# A nanobody against Bacteroidota acylphosphatase

The starting design was a nanobody whose three binding loops, CDR1 to CDR3, sat across a helical surface and an adjoining loop of an acylphosphatase from Bacteroidota. All structures and binding effects described here were computed, not measured.

Target sequence: MKTVRLIIKGKVQGVFYRATAKDVADLTGVKGWVKNLPDNNVEITATATEETLQKFINWCKQGPPKARVDDVIVEELDLEEFNGFRIIR

Starting nanobody: EVQLVESGGGLVQPGGSLRLSCAASGFTITKYYMAWFRQAPGKEREGVSGILAAIDTAYYADSVKGRFTISSDNAKNTVYLQMNSLRPEDTAVYYCARNARFSTLELIPSNFDYWGKGTLVTVSS

Computed backbone of the complex, before any changes:
Amino acid sequence: MKTVRLIIKGKVQGVFYRATAKDVADLTGVKGWVKNLPDNNVEITATATEETLQKFINWCKQGPPKARVDDVIVEELDLEEFNGFRIIR
Amino acid sequence: EVQLVESGGGLVQPGGSLRLSCAASGFTITKYYMAWFRQAPGKEREGVSGILAAIDTAYYADSVKGRFTISSDNAKNTVYLQMNSLRPEDTAVYYCARNARFSTLELIPSNFDYWGKGTLVTVSS
């Protein structure tokens, strides 16, 4: 189990990125949260096995159809546990 | 232009196998929930199988579990349906479809925004 911080850069707000990320997280068992940042990027904190995190990060690089993902910055954090995956407003 | 082109249908005896292909163009399949539906004469269109290729996650209707396998070749932008142990009740026109929404893996036709023209599968003794 690992915890990572993801910064999703690009045209990623107003395109259902947060809602779709939650759906993918729930389907794969990723725990954590997603929020919009003031700089128009999206931030995710995600806890899962390494294998599951790699699948989730691969999706994050794609994004929903209307998103343009320019970069995904990954930073490993100290392990943190969460109840489910939720959207922070 | 978005297109979905199905191929691989045909006539097969019960217990036989067929592999269907769905070649997609005008979009990247890894951004969508891709699915196979089927419609037998006189029946409603029903979901068969779906795949989220970006995370390699598949869904199957109970009637086909253990017999059918959905897969994708992301480099060819193509989705496949391997159909084994075919039965007469599998006779239908099979449609490939895409869905931009991931709120459910349920195969609800109204959630799919583009459809192929279909390929006929006939299973007859």
């Amino acid at each position: 189990m690992k915890t990572v911080r993801l910064i999703i850069k690009g045209k990623v707000q107003g395109v259902f990125y947060r809602a779709t990320a939650k759906d993918v997280a729930d389907l794969t068992g990723v725990k954590g949260w997603v929020k919009n940042l003031p700089d128009n990027n999206v931030e995710i904190t995600a806890t899962a096995t390494e294998e599951t995190l790699q699948k989730f990060i691969n999706w994050c690089k794609q994004g929903p159809p209307k998103a343009r993902v320019d970069d995904v910055i990954v930073e490993e954090l100290d392990l943190e546990e969460f109840n489910g995956f939720r959207i922070i407003r | 232009e978005v297109q979905l082109v199905e191929s691989g249908g045909g006539l097969v005896q019960p217990g036989g196998s067929l592999r269907l292909s769905c070649a997609a163009s005008g979009f990247t399949i890894t951004k969508y929930y891709m699915a196979w539906f089927r419609q037998a004469p006189g029946k409603e269109r029903e979901g068969v199988s779906g795949i989220l290729a970006a995370i390699d996650t598949a869904y199957y209707a109970d009637s086909v579990k253990g017999r059918f396998t959905i897969s994708s070749d992301n480099a060819k932008n193509t989705v496949y349906l391997q159909m084994n142990s075919l039965r007469p009740e599998d006779t239908a026109v099979y449609y490939c479809a895409r869905n931009a929404r991931f709120s459910t893996l349920e195969l609800i036709p109204s959630n799919f925004d583009y459809w192929g023209k279909g390929t006929l599968v006939t299973v007859s003794s």

Residues are numbered sequentially along each chain, not by an antibody scheme. The binder's CDR1 met the target from Gln62 to Ala67. CDR2 rested on target Val24, Lys55 and Trp59, while CDR3 reached target Thr20, Asp23 and Leu27. Each variant was made by substituting binder residues in the baseline, the best design up to that point, and was compared with it.

## CDR1 and the target loop

Tyr32, which lay against target Pro65, was changed to Trp. The variant was predicted to bind worse and was dropped. It could not be placed reliably on the target, so no contacts explained the loss.

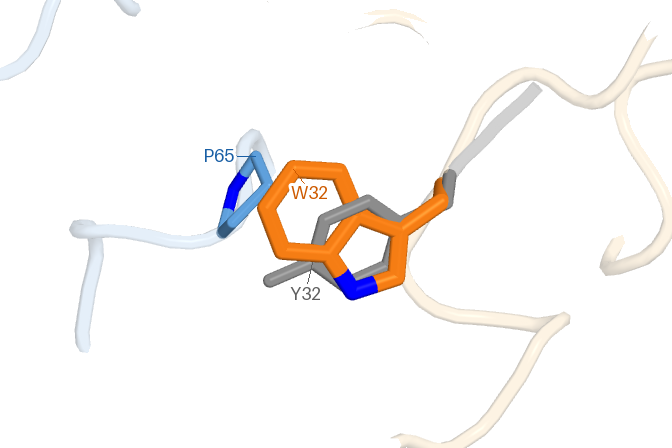
Tyr32 to Trp beside target Pro65, with the old side chain gray, the new one orange and the target blue. These views use one predicted model apiece and draw its polar contacts as dashes; some don't hold up in repeat predictions, and the text doesn't count them.

The next variant combined Thr30 to Leu, Lys31 to Ile and Ile55 to Val. Thr30 had hydrogen-bonded to target Gln62, and Lys31 to the backbone of target Gln62, Pro64 and Ala67, while Ile55 touched target Val24 and Lys55. Predicted affinity was far lower, with no dependable pose. Leu and Ile side chains cannot form hydrogen bonds, which may have contributed.

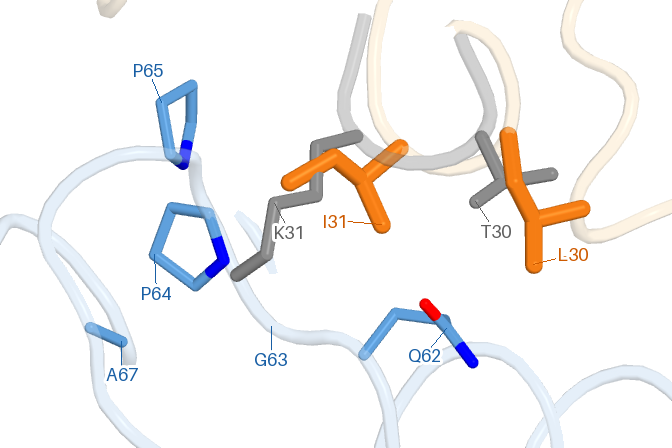
Lys31 to Ile and Thr30 to Leu, overlaid on the baseline pose near target Gln62, Pro64, Pro65 and Ala67.

## CDR2 and CDR3 on the helices

Tyr32 to Phe, Ile55 to Val and Leu105 to Phe altered the residues resting, respectively, on target Pro65, on Val24 and Lys55, and on Leu27. This variant came out far behind in the prediction, its placement uncertain. Even conservative substitutions could evidently be costly together.

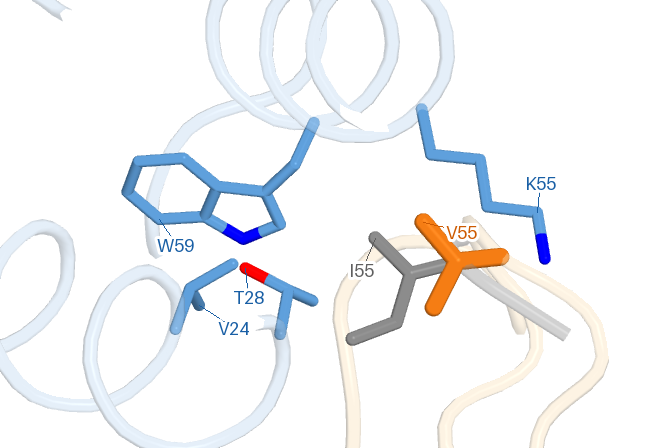
Ile55 to Val, overlaid on the baseline pose among target Val24, Thr28, Lys55 and Trp59.

Ile55 to Trp was then tried alone, at the same contact with target Val24 and Lys55. Predicted binding was greatly reduced, and no clear pose emerged. The indole ring was probably too bulky for the space between the helices.

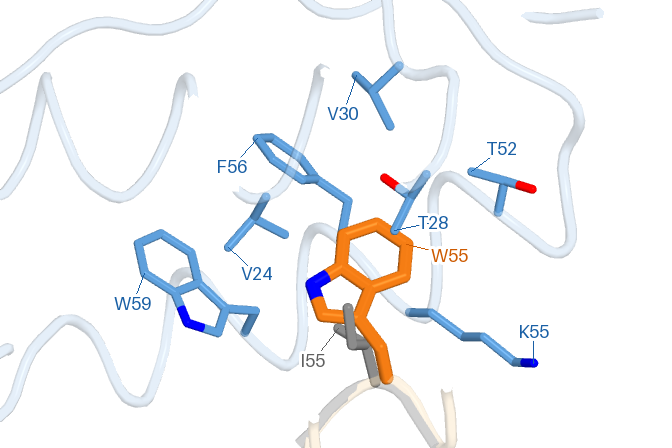
Ile55 to Trp, with target Val24, Thr28, Lys55, Phe56 and Trp59.

In CDR3, Phe102 to Ser was paired with Ser103 to Ala. Phe102 had leaned on target Thr20, and Ser103 had made a backbone hydrogen bond to target Asp23. The pair was predicted to bind worse. Ser102 found no lasting partner, Ala103 only grazed Asp23, and the nanobody shifted. Binder Leu52 gained contact with target Val24 and Leu27, and binder Ile55 with target Asn58, but CDR1 lost its hydrogen bonds to target Gln62 (from Thr30), Pro64 and Ala67. The new packing apparently did not repay those losses.

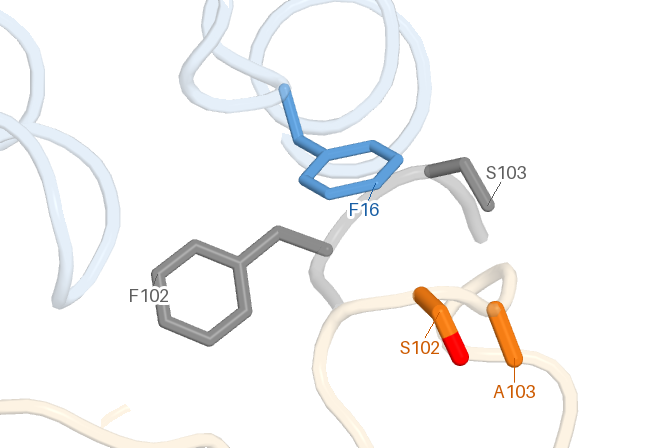
Phe102 to Ser and Ser103 to Ala near target Phe16, with the old binder overlaid on the new pose.

Another variant carried Ile55 to Tyr, Phe102 to Val and Leu105 to Tyr, replacing side chains that together covered target Val24, Lys55, Thr20 and Leu27. Predicted affinity was much lower and the pose unresolved, so the starting design remained the baseline. Crowding at binder position 55 was one possible cause.

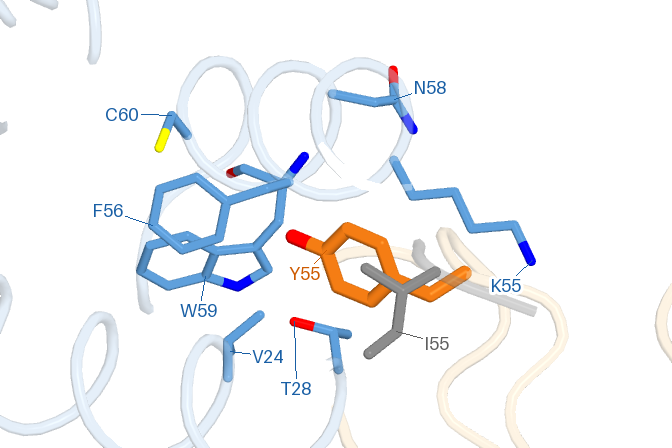
Ile55 to Tyr, overlaid on the baseline pose among target Val24, Thr28, Lys55 and Trp59.

Thr57 to Met came with Phe102 to Pro. Thr57 had no consistent target contact, whereas Phe102 lay on target Thr20. Predicted binding improved, and this became the baseline. Met57 reached target Thr28, while Pro102 brushed target Asp23 and Leu27. The longer Met may have added nonpolar packing and Pro may have stiffened CDR3, but their effects were not separated.

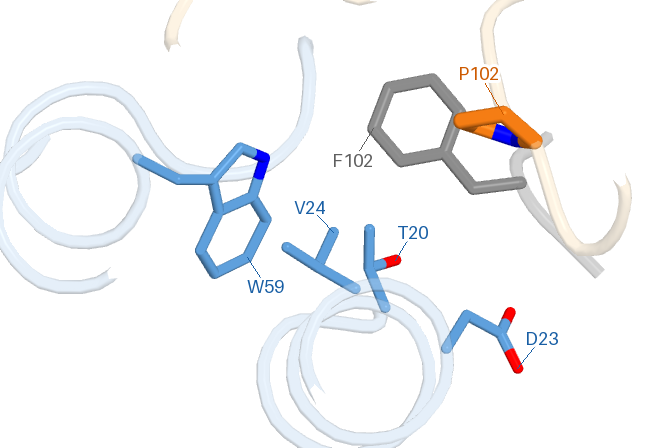
Phe102 to Pro, with target Thr20, Asp23, Val24 and Trp59.

Ala54, which touched target Trp59, was next changed to Pro. The variant was predicted to bind better and was kept. Pro54 lay against target Asn58, Trp59 and Gln62, and neighbouring Ile55 traded its contact with target Trp59 for Val24 and Thr28. The proline ring likely covered more of the helix while restraining the CDR2 backbone.

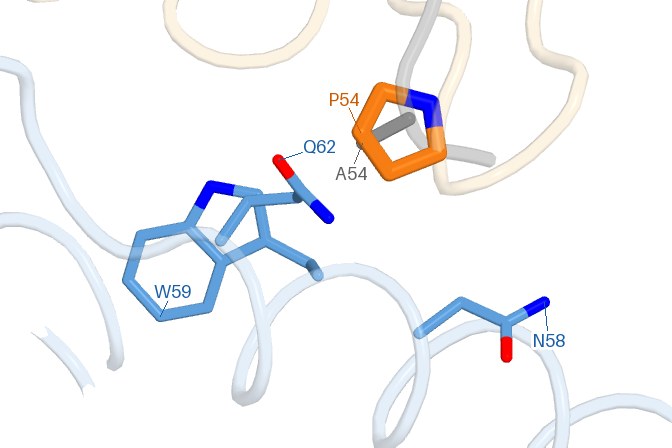
Ala54 to Pro, with target Asn58, Trp59 and Gln62.

## Around target Leu27 and Thr28

Thr104 to Met replaced a residue in only light contact with target Leu27. Predicted affinity fell sharply. Met104 made no persistent contact, and losing so faint a touch hardly explained the drop. Thr may instead have supported the shape of CDR3.

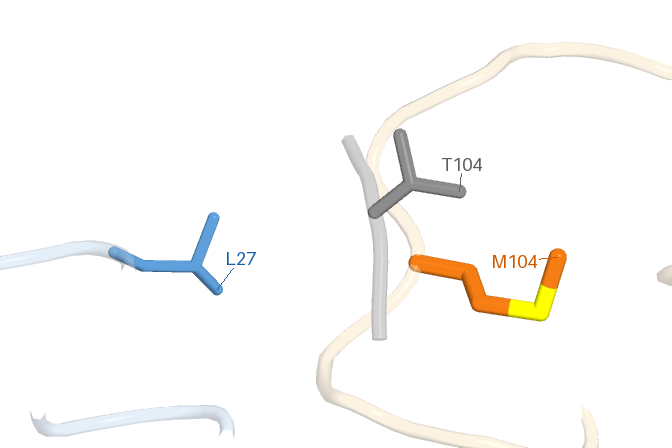
Thr104 to Met, with target Leu27.

Met57 to Ile, Arg101 to Lys and Thr104 to Ser followed. Met57 had rested on target Thr28, while the other two skimmed target Phe16 and Leu27, respectively. The prediction put this variant far behind and gave it no trustworthy pose. Shorter reach at position 57 or a disturbed CDR3 could have been responsible.

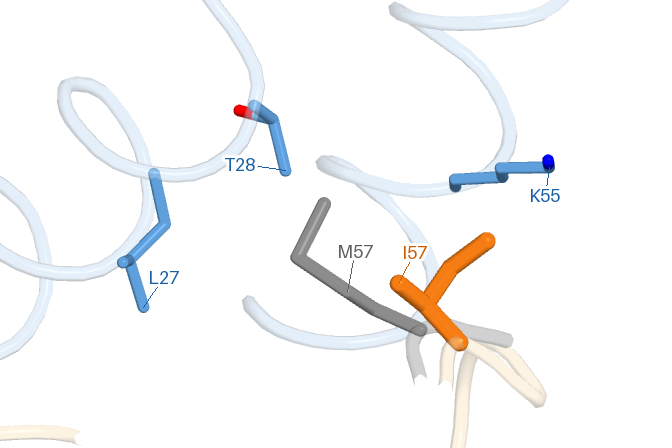
Met57 to Ile, overlaid on the baseline pose near target Leu27, Thr28 and Lys55.

## Across the three binding loops

Tyr32 to Trp was combined with Ile55 to Leu and Arg101 to Ser. Tyr32 had touched target Pro65, Ile55 had sat among target Val24, Thr28 and Lys55, and Arg101 had grazed target Phe16. The variant came out ahead in the prediction, and all three substitutions were carried forward. Trp32 stayed on Pro65, Leu55 kept the Ile contacts and added target Trp59, and Ser101 just reached target Asp23. Leu, the same size as Ile but branched differently, may have fitted better. Trp32 had lost ground alone, so it was either helped by its new setting or offset by its companions.

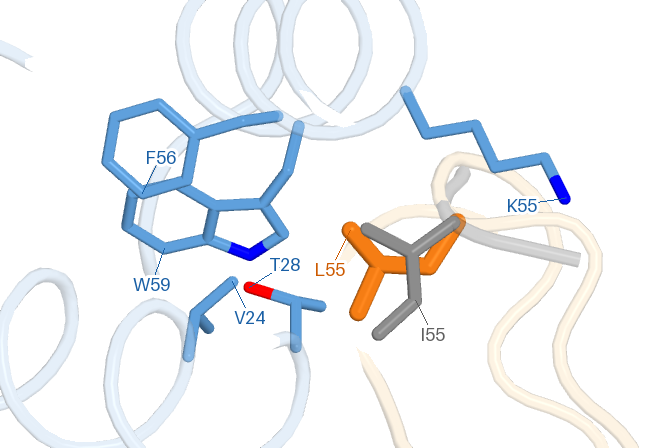
Ile55 to Leu, with target Val24, Thr28, Lys55, Phe56 and Trp59.

Next came Lys31 to Ser, Leu55 to Tyr and Thr104 to Trp. Lys31 had hydrogen-bonded to the backbone of target Gln62, Pro64 and Ala67, Leu55 had nestled between the helices, and Thr104 had brushed target Leu27. Predicted binding was greatly reduced, with no settled pose. Ser was probably too short for those bonds, and either aromatic ring may have been too large.

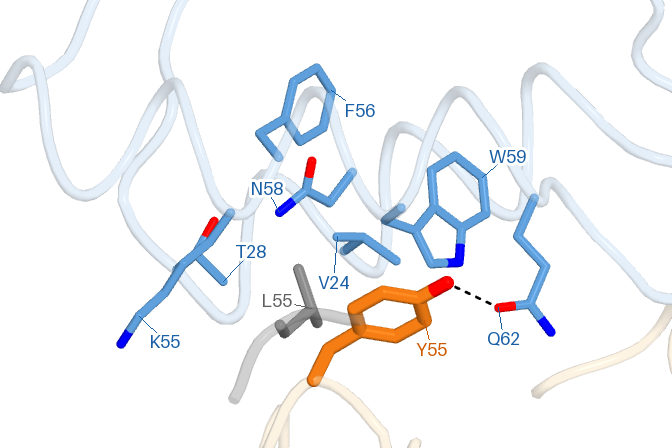
Leu55 to Tyr, with target Val24, Thr28, Lys55 and Trp59.

Leu52 to Ile, Ser101 to Pro and Ser103 to Ala were tried together. Leu52 had lightly touched target Leu27, while Ser101 grazed target Asp23 and Ser103 lay against it. Predicted affinity was higher, making this the baseline. Ile52 and Ala103 kept their predecessors' contacts, Pro101 skimmed target Thr20, Trp59 and Pro65, and binder Asp56 now met target Lys55. With so little new packing, a more rigid CDR3 was a plausible explanation.

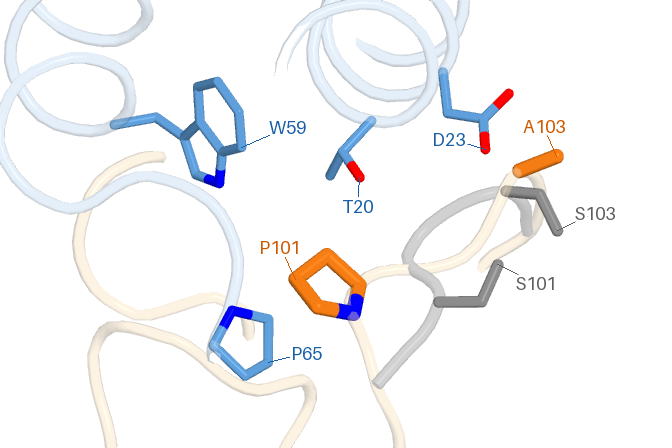
Ser101 to Pro and Ser103 to Ala, with target Thr20, Asp23, Trp59 and Pro65.

## Target Asp23 and the flanking contacts

One variant joined Pro54 to Ile, Asp56 to Glu and Ala103 to Gly. Pro54 had covered target Asn58, Trp59 and Gln62, Asp56 had touched target Lys55, and Ala103 target Asp23. It was predicted to bind far worse and could not be positioned with confidence. Removing Pro and introducing Gly may have loosened both loops.

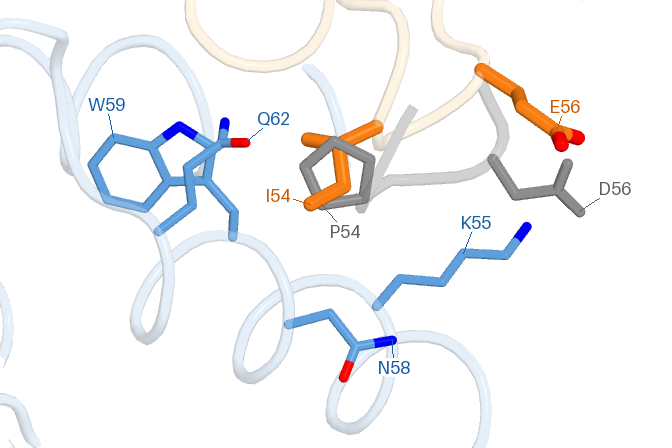
Pro54 to Ile and Asp56 to Glu, with target Lys55, Asn58, Trp59 and Gln62.

Thr30 to Val, Ala103 to Gly and Thr104 to Ala affected, in turn, a hydrogen bond to target Gln62, packing against Asp23 and a glancing contact with Leu27. Predicted affinity was far lower, and the pose was unclear. Val resembles Thr in shape but lacks its hydroxyl, so a lost hydrogen bond may have compounded the trimming of CDR3.

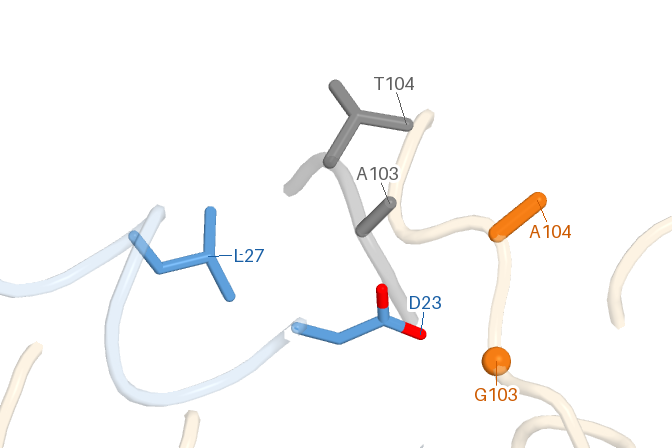
Ala103 to Gly and Thr104 to Ala, overlaid on the baseline pose near target Asp23 and Leu27.

## From target Trp59 to Ala67

Lys31 to Phe, Leu55 to Phe and Ala103 to His introduced aromatic rings. Lys31 had lain along target Gln62 and Pro65 and hydrogen-bonded to the Ala67 backbone. Leu55 had contacted target Val24, Thr28, Lys55 and Trp59, and Ala103 target Asp23. The variant fell far behind in the prediction, without a reliable pose. Excess bulk and the loss of the Lys amine were both possible causes.

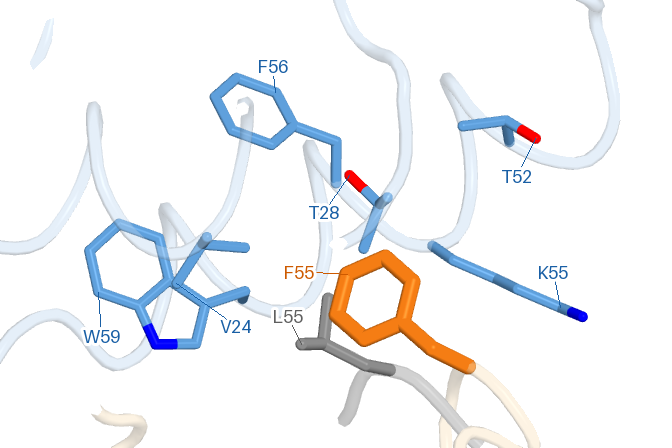
Leu55 to Phe, with target Val24, Thr28, Lys55, Phe56 and Trp59.

Pro54 to His and Leu55 to Phe changed the neighbours that shared target Trp59. Predicted binding was much reduced, and the placement was doubtful. This stretch of CDR2 seemed to suit compact aliphatic side chains better than aromatic ones.

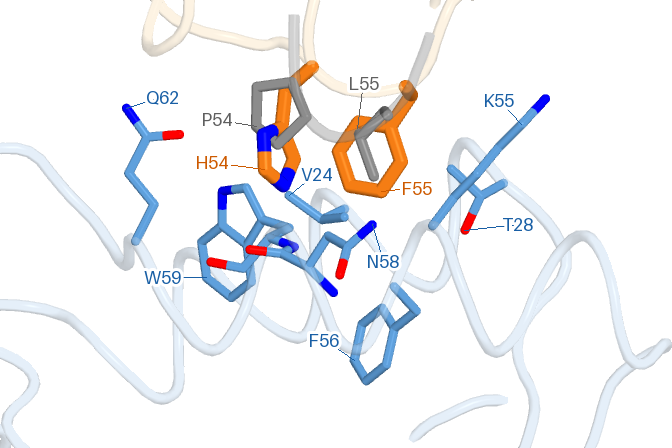
Leu55 to Phe and Pro54 to His, with target Val24, Thr28, Lys55, Asn58, Trp59 and Gln62.

Lys31 to Asp was paired with Pro101 to Tyr. Lys31 had bonded to the backbone of target Ala67, and Pro101 had brushed target Thr20, Trp59 and Pro65. The pair was predicted to bind far worse, with no well-defined pose. Negatively charged Asp is a poor partner for backbone carbonyl oxygens, though Tyr may also have disrupted CDR3.

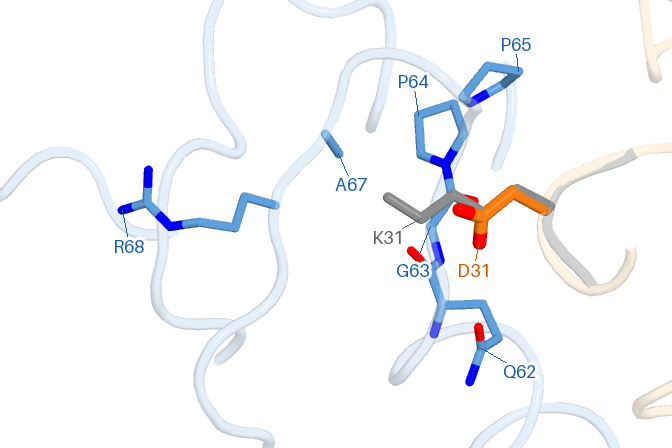
Lys31 to Asp, overlaid on the baseline pose near target Gln62, Pro64, Pro65, Ala67 and Arg68.

## The whole interface

The best design was the baseline formed by adding Ile52, Pro101 and Ala103 to the previously retained Trp32, Pro54, Leu55, Met57 and Pro102. It was predicted to bind far better than the start, and its interface was modelled with confidence.

Final nanobody: EVQLVESGGGLVQPGGSLRLSCAASGFTITKWYMAWFRQAPGKEREGVSGIIAPLDMAYYADSVKGRFTISSDNAKNTVYLQMNSLRPEDTAVYYCARNAPPATLELIPSNFDYWGKGTLVTVSS

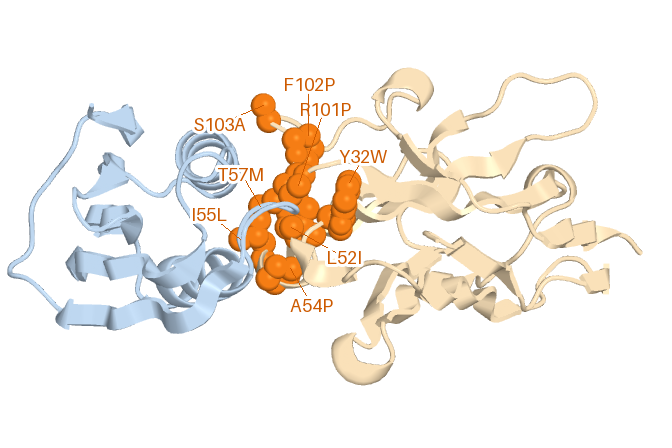
The final complex, with the target pale blue, the binder pale orange and side chains that differ from the start as orange spheres.

Against the target's helices, the predictions favored a nonpolar CDR2: Pro54 on target Asn58, Trp59 and Gln62, Leu55 among target Val24, Thr28, Lys55 and Trp59, and a long Met57 reaching target Leu27 and Thr28. Binder Asp56 bordered this patch at the oppositely charged target Lys55. Only Pro54 showed its benefit as a lone substitution.

Near the target loop, they favored hydrogen-bonding side chains, with binder Thr30 facing Gln62 and Lys31 reaching the Ala67 backbone, alongside an aromatic residue at binder position 32 on target Pro65. In CDR3, they favored prolines at 101 and 102, a small Ala103 against target Asp23, and keeping Thr104.

The clearest things to avoid in the binder were Trp at 55 and Met at 104, each heavily penalized alone. Other aromatics or Val at 55, Gly at 103, and replacements of Thr30, Lys31, Pro54 or Leu105 appeared only in combinations predicted to bind far worse, which argued for caution without assigning individual blame.